The starting design was a 123-residue nanobody (VHH) directed at nucleoside 2-deoxyribosyltransferase from Alphaproteobacteria. All structures and binding effects described here were computed, not observed. Residues are numbered sequentially along each chain.

Target sequence: MSRPSIYLAGPEVFLADTVGFFAKKQALCRQFGFEPLAPLDAEHRDGEQPLSRRIYLRNVELARAADLVIANLSPFRGPSADVGTVWEVGFALALGKPVFGYSNDPRSYPERVAAHVHGQPLTRTDGRLFGADKLAVEDFGLADNLMIAECLMETGGMVLAEGNRPQPLDALDLFRVCLHRASERFSGSVLNP

Starting design: QVQLVESGGGLVQAGGSLRLSCAASGSISSFYSVGWYRQAPGKERELVAAINDFGNTFYADSVKGRFTISRDNAKNTVYLQMNSLKPEDTAVYYCNFGELKPKGGYEYAKEYWGKGTPVTVSS

The predicted pose of the binder on its target:
């Protein structure tokens, strides 16, 4: 049959050289026998306003058309994954599509909050962790909010780099890991028949 | 701590063949992927071939039909049979093993790399 398609979710659309970066992801997808669907909205714009709505509609169209999603869930502008990417993950899961996630930051969620939000350790009061803002911080041994972590465990799972050192947002080592895992599901693996 | 040792590289005439081997110091049956990358001078390292723990193989378009990857779990060794070699195949070839370690509800990826074995294909 036709090559299974992958929607490439993640905040890399905000890189200075978005086209060059996605060319690399697309090449990797094809090497593993997948057809990439990249969110490169500049190529699909007409002239109709507003731009935000046209980007939204095209990304939804791509996510609907895809057979699976690979999502970069690395922290973006804070301790958590990009909210647009998280929305797309939830959308794909509701449509029954497999989602394979990765994060280039292996730190636990409390560690991320301490580093990204406060610049100092959290405090424990009455068995709960609190930030300097006096808000509780969840502490379940997960790398992000439990809704993100748990939903991925239901489908393609979540991969982190070993070690405790964050890697750049645009690192591709774990994206390749996600491609290997996806290929087990789609390229003659007998995992599910 | 798995250590990887490549062998089988060298100088060969165009149209010739080479067989690369990558021996691991420990069991390779637990790796989700084993494979070969190459890096030519002035170029980025690129995937050449990989084989997963289910036996599925993946090849770069430039080598498809000419190269064959295989693994021997009993010998902890991965092979790359390179036929119909071209000058464009000249590069340092690195074996790469990928391991997933469960921790805290997640899987943590760890990669191992060989030191590389040079292959030169003369025209």
């Amino acid at each position: 049959m036709s090559r299974p398609s992958i929607y490439l979710a993640g905040p890399e659309v905000f890189l200075a050289d978005t086209v060059g970066f996605f060319a690399k992801k697309q090449a990797l997808c094809r090497q593993f026998g997948f057809e990439p669907l990249a969110p490169l909205d500049a190529e699909h714009r007409d002239g109709e306003q507003p731009l935000s709505r046209r980007i939204y509609l095209r990304n939804v169209e791509l996510a609907r058309a895809a057979d699976l999603v690979i999502a970069n869930l690395s922290p973006f502008r804070g301790p958590s994954a990009d909210v647009g990417t998280v929305w797309e993950v939830g959308f794909a899961l509701a449509l029954g599509k497999p989602v394979f996630g990765y994060s280039n930051d292996p730190r636990s969620y409390p560690e991320r909050v301490a580093a990204h939000v406060h610049g100092q350790p959290l405090t424990r009061t009455d068995g709960r962790l609190f930030g300097a803002d006096k808000l509780a911080v969840e502490d379940f041994g997960l790398a992000d909010n439990l809704m993100i972590a748990e939903c991925l465990m239901e489908t393609g799972g979540m991969v982190l780099a070993e070690g405790n050192r964050p890697q750049p947002l645009d690192a591709l080592d774990l994206f390749r890991v996600c491609l290997h895992r996806a290929s087990e599901r789609f390229s003659g693996s007998v995992l599910n028949p | 701590q798995v250590q990887l040792v490549e062998s089988g590289g060298g100088l060969v005439q165009a149209g010739g063949s080479l067989r690369l081997s990558c021996a691991a110091s420990g069991s390779i049956s637990s790796f989700y992927s084993v494979g070969w990358y190459r890096q030519a001078p002035g170029k980025e390292r690129e995937l050449v071939a990989a084989i997963n723990d289910f036996g599925n193989t993946f090849y770069a378009d430039s080598v498809k039909g000419r190269f064959t990857i295989s693994r021997d779990n009993a010998k902890n060794t991965v092979y790359l049979q390179m036929n119909s070699l071209k000058p464009e195949d000249t590069a340092v070839y690195y074996c790469n093993f990928g391991e997933l370690k469960p921790k805290g509800g997640y899987e943590y990826a760890k990669e191992y790399w060989g030191k590389g074995t040079p292959v030169t294909v003369s025209s």

The nanobody lay across a target helix and a neighbouring strand. In CDR3, the backbones of E107 and A109 hydrogen-bonded to target M158, L160 and E162, while Y106 rested among target L142, A143, A149, M158 and L160. CDR1 and CDR2 met the helix at target V177, H180, S183 and E184. Framework Y37 hydrogen-bonded to target R176, and framework E44 formed a salt bridge with target K24.

The N56R/E107Y variant was predicted to bind the target better than the starting design. In CDR3, Y107 kept the backbone hydrogen bonds to the strand and exchanged a salt bridge with target R181 for packing against R181 and V159, a largely nonpolar surface suited to a ring. In CDR2, N56 had only grazed target S183 and S187, whereas the longer arginine reached target V190. Either edit may have helped, and both entered the working design.

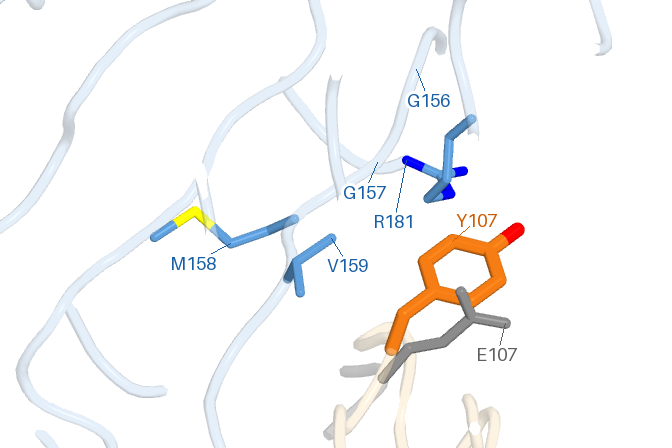
E107Y beside target M158, V159 and R181, with the old side chain in gray, the new one in orange and target residues in blue. Dashes in these pictures mark polar contacts in a single prediction; the text follows the consensus of the predictions, so the two can differ.

Against the target, the Y32W/R56F form was predicted to perform worse than the working design. In CDR1, W32 met the same target residues as tyrosine, V177 and H180, so the larger ring gained no partner. F56 lay against target S187 instead of V190 and offered no hydrogen-bonding group to that polar residue. Neither edit was kept.

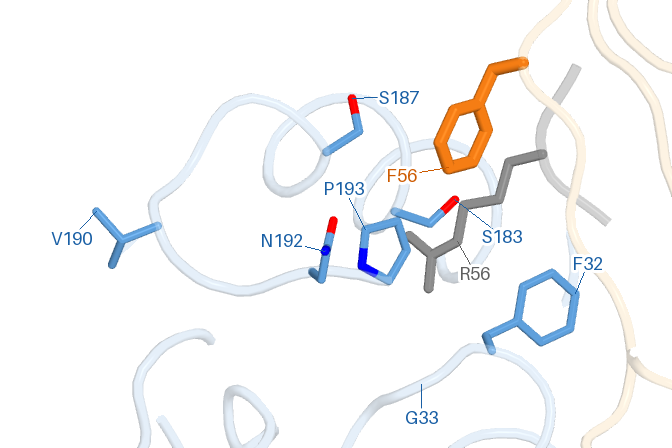
R56F with target S183, S187 and V190.

The binder bearing F58Y/Y106I was expected to engage the target less tightly than the working design. In CDR2, Y58 gained a hydrogen bond to target S183 but lost contact with H180. I106 touched only target M153 and L160, giving up the tyrosine's contacts with L142, A143 and M158 and its hydrogen bond to the A143 backbone. Binder Y108 also left target E162. These losses may have outweighed the new hydrogen bonds, and the pair was dropped.

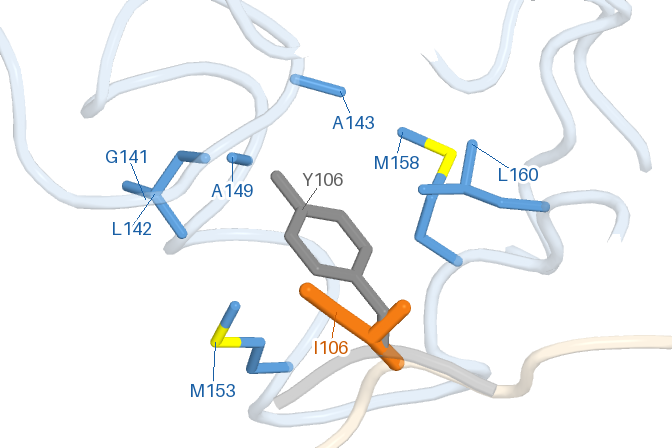
Y106I with target L142, A143, M153, M158 and L160.

With G98I/G105K, predicted affinity was raised relative to the working design. Both edits gave side chains to CDR3 positions that had made little or no contact. I98 settled against target H180. K105 lay along target L142 and M153 and formed a salt bridge with E150, a natural fit for a nonpolar stem with a charged tip. Binder Y32 shifted from target V177 to R181 and E184, hydrogen-bonding to the latter, while binder S33 lost its bond to target H180. Both edits were carried forward.

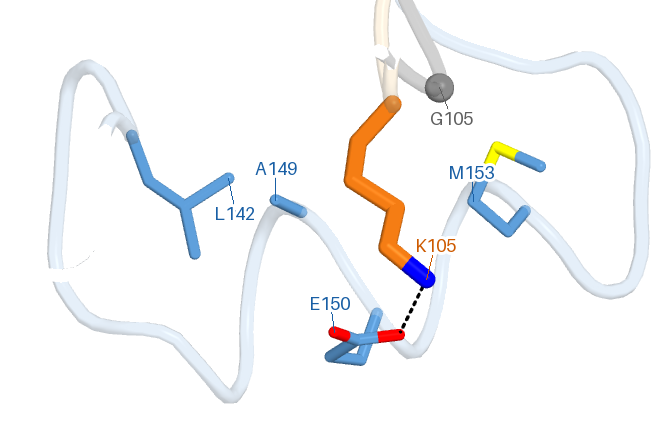
G105K with target L142, E150 and M153.

For K105L/Y106W, predicted affinity was compromised. L105 still touched target L142, E150 and M153 but could not form the salt bridge. W106 reached target G141, yet lost A149 and the hydrogen bond to the A143 backbone. The patch thus seemed to reward polar tips as well as nonpolar bulk, and the working design stood.

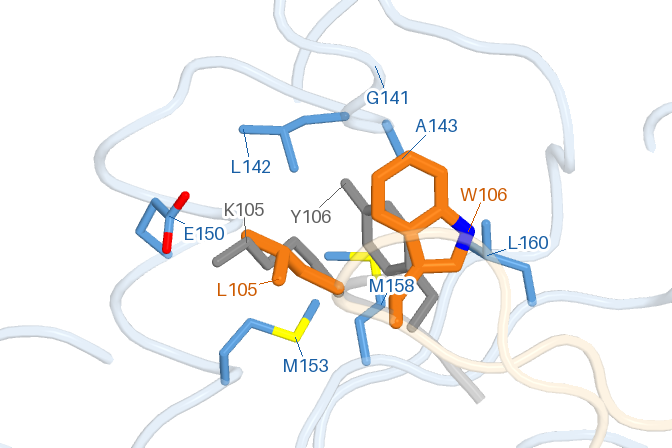
K105L and Y106W with target L142, A143, E150, M153 and L160.

The N96R/Y108N variant was predicted to bind the target far worse and was discarded. At the base of CDR3, N96 had made no lasting contact, whereas Y108 had covered target L160 and E162. The variant could not be placed reliably on the target, so new contacts offered no explanation. Removing the ring or crowding the loop base with arginine were both possible causes.

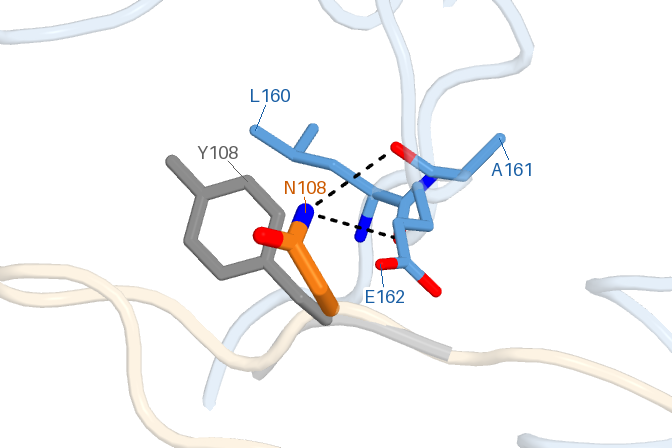
Y108N with target L160, A161 and E162.

The Y32R/R56F form was computed to perform worse than the working design. R32 formed a salt bridge with target E184, but gave up the tyrosine's packing against R181 and E184. R56, which by now hydrogen-bonded to the backbone of target E184, gave way to a ring that only rested on S187. This second decline with R56F suggested that arginine suited the site better, although the edit was never tested alone. Neither edit was retained.

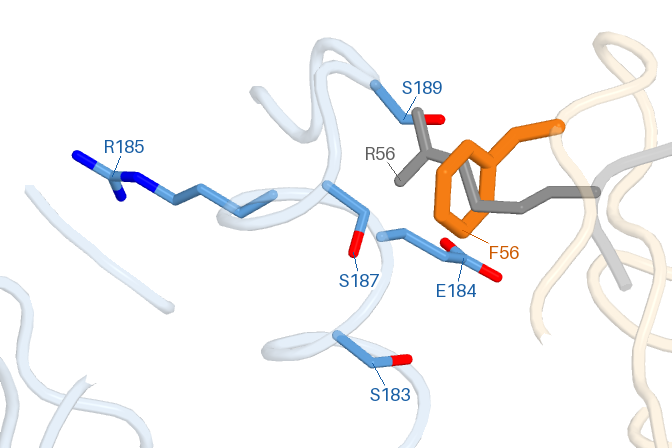
R56F with target S183, E184 and S187.

The binder bearing F54R/Y106I was expected to engage the target about as tightly as the working design, which stayed in place. In CDR2, F54 had no persistent contact by this stage, and R54 merely brushed target E184. I106 again touched only target M153 and L160. Binder K105 lost its salt bridge to target E150 but gained a backbone bond to M158, and binder K101 paired with target E162. These gains may have compensated; in any case, tyrosine at 106 was not indispensable.

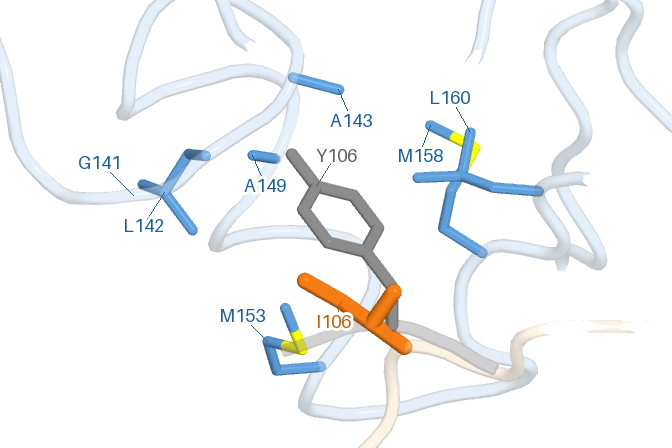
Y106I with target L142, A143, M153 and L160.

With F58W/Y107H, predicted affinity was sharply lowered. F58 no longer held a stable contact, whereas W58 lay against target F32, H180 and S183 and hydrogen-bonded to S183. H107 preserved the backbone bonds to the strand but lost the tyrosine's packing against target G157, V159 and R181. The smaller, more polar ring may have left that surface poorly covered, though the tryptophan could also have been unfavourable despite its contacts. Both were set aside.

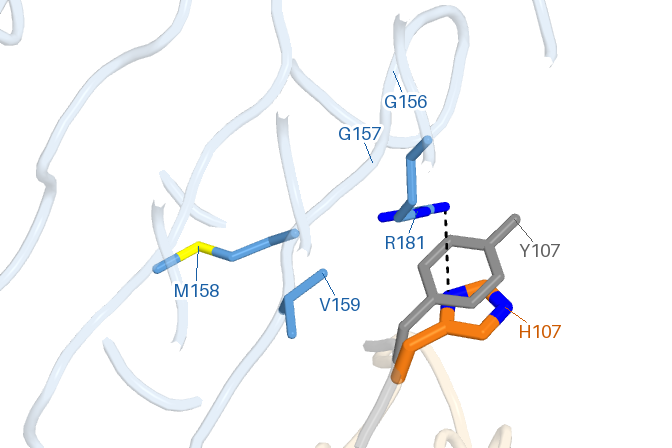
Y107H with target G157, M158, V159 and R181.

For F58N/K103R, predicted affinity was improved. N58 replaced a ring that had no firm partner and only skimmed target F32 and S183. In CDR3, K103 had been unengaged, while R103 formed a salt bridge with target E162. Binder R56 also gained a hydrogen bond to target S187. The new charge pair was a plausible contributor, but the edits were not separated, and both joined the working design.

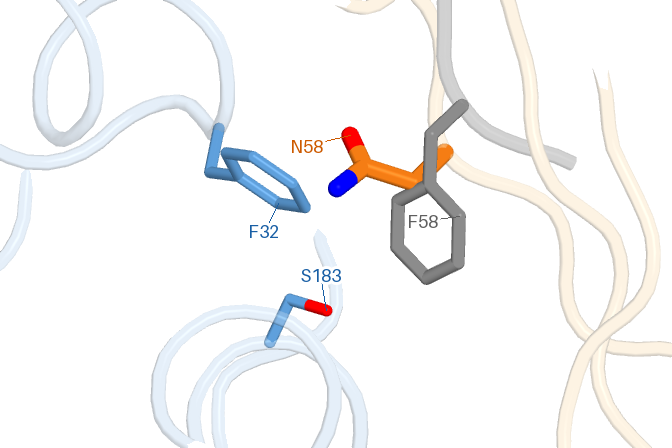
F58N with target F32 and S183.

The S33D/N52T variant was predicted to bind far worse and was not kept. In CDR1, D33 hydrogen-bonded to target H180, which the serine had scarcely reached, but binder Y37 lost its own bond to that histidine. In CDR2, T52 touched target H180 and gave up the asparagine's hydrogen bond to E184. Adding an acid near target E184 while removing one of its partners may have been costly.

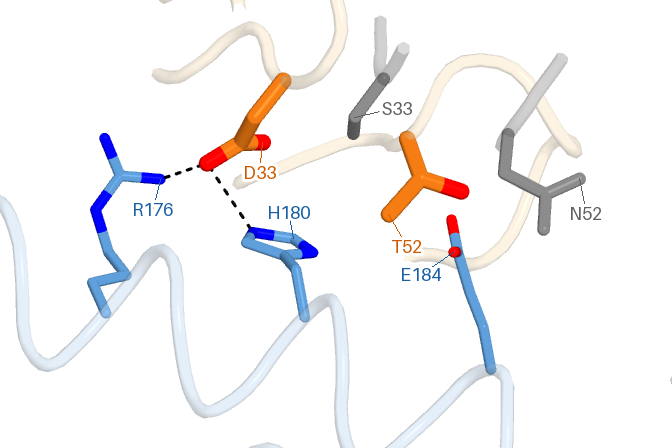
S33D and N52T with target R176, H180 and E184.

The S33D/E111L form was computed to perform far worse than the working design. D33 again bonded to target H180. At the end of CDR3, L111 contacted target D173 and V177, removing the glutamate's possible repulsion with D173 but also its salt bridge to R176. Framework W113 lost contact with target R176 as well. Weaker engagement of that arginine may have added to any cost of D33, and the pair was rejected.

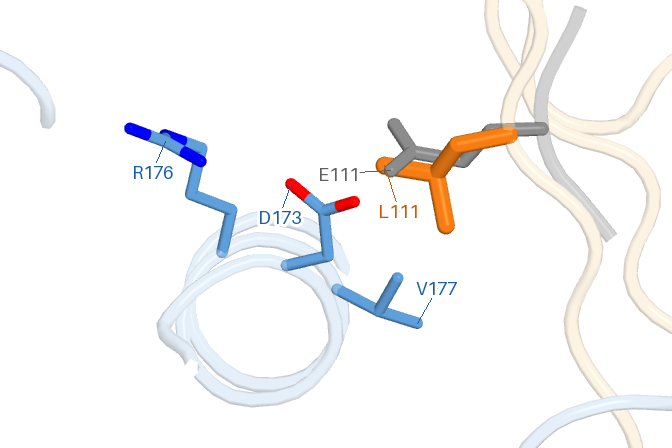
E111L with target D173, R176 and V177.

The binder bearing S33D/Y108R was expected to engage the target much less tightly than the working design. R108 kept the tyrosine's contacts with target L160 and E162 and added a hydrogen bond to the A161 backbone. D33 now sat near the similarly charged target E184, and binder N52 lost its bond to that residue. Three steep declines shared S33D, suggesting that an acid was unwelcome there even when it bonded to target H180. Neither edit was adopted.

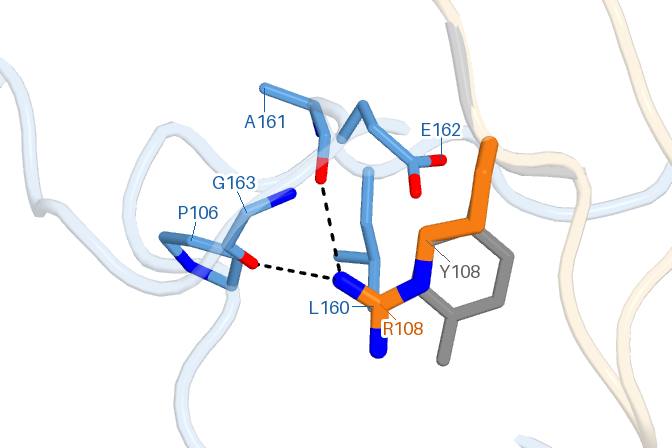
Y108R with target L160, A161 and E162.

With N52T/Y108R, predicted affinity was lowered, and the working design was unchanged. T52 touched target E184 without the asparagine's hydrogen bond. R108 again bonded to the target A161 backbone, while binder Y107 lost contact with target G157. Each edit had fared worse when paired with S33D, which strengthened the case against the aspartate without clearing either of these two.

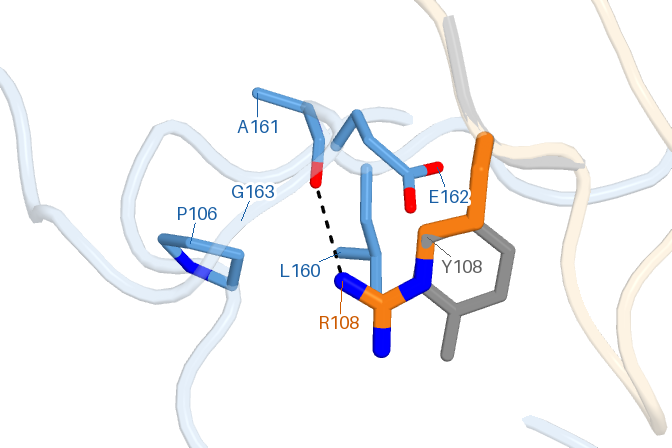
Y108R with target L160, A161 and E162.

For R103G/Y106R, predicted affinity was severely compromised. G103 lost the salt bridge to target E162, although binder K101 and K110 took up that partner. R106 turned toward target P106 and S108, retaining L142 and L160 but leaving A143, A149 and M158. Binder K105 also lost packing against target E150 and M153. A charged group probably suited this nonpolar patch poorly, and glycine may have loosened the loop. The edits were not kept.

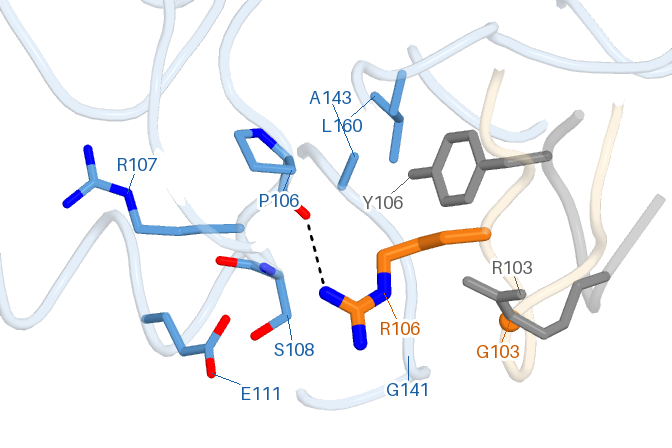
R103G and Y106R with target P106, S108, A143 and L160.

The best design overall carried N56R, F58N, G98I, K103R, G105K and E107Y. It was predicted to bind far better than the starting design, with a confidently modelled interface.

Final design: QVQLVESGGGLVQAGGSLRLSCAASGSISSFYSVGWYRQAPGKERELVAAINDFGRTNYADSVKGRFTISRDNAKNTVYLQMNSLKPEDTAVYYCNFIELKPRGKYYYAKEYWGKGTPVTVSS

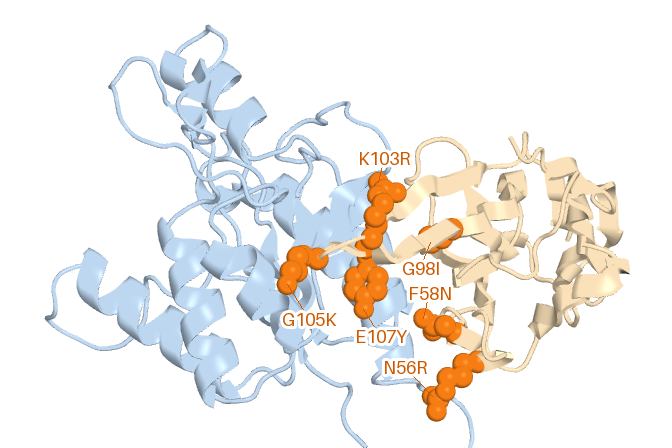
The whole final complex, with the target in pale blue, the binder in pale orange and side chains that differ from the start as orange spheres.

Because edits came in pairs, preferences at single positions remained inferences. The predictions favoured a CDR3 that paired with the target strand through the backbones of 107 and 109, with tyrosines at 107 and 108 covering target V159, R181 and L160. They favoured an uncharged, hydrophobic residue at binder 106, where tyrosine made broad contact and isoleucine was tolerated in one pairing. Basic side chains at binder 103 and 105 complemented target E162 and E150. Along the helix, the preferred set was binder I98 against target H180, Y32 and N52 bonding to target E184, R56 reaching target S187, and Y37 and E111 holding target R176, with a small polar residue at binder 58.

The predictions argued most consistently against aspartate at binder 33 and phenylalanine at 56. They also disfavoured variants with tyrosine or tryptophan at 58, arginine at 96 or 106, histidine at 107, a replacement for Y108, or leucine in place of the charges at 105 and 111. An added hydrogen bond or salt bridge was often not enough when established contacts were lost along with it.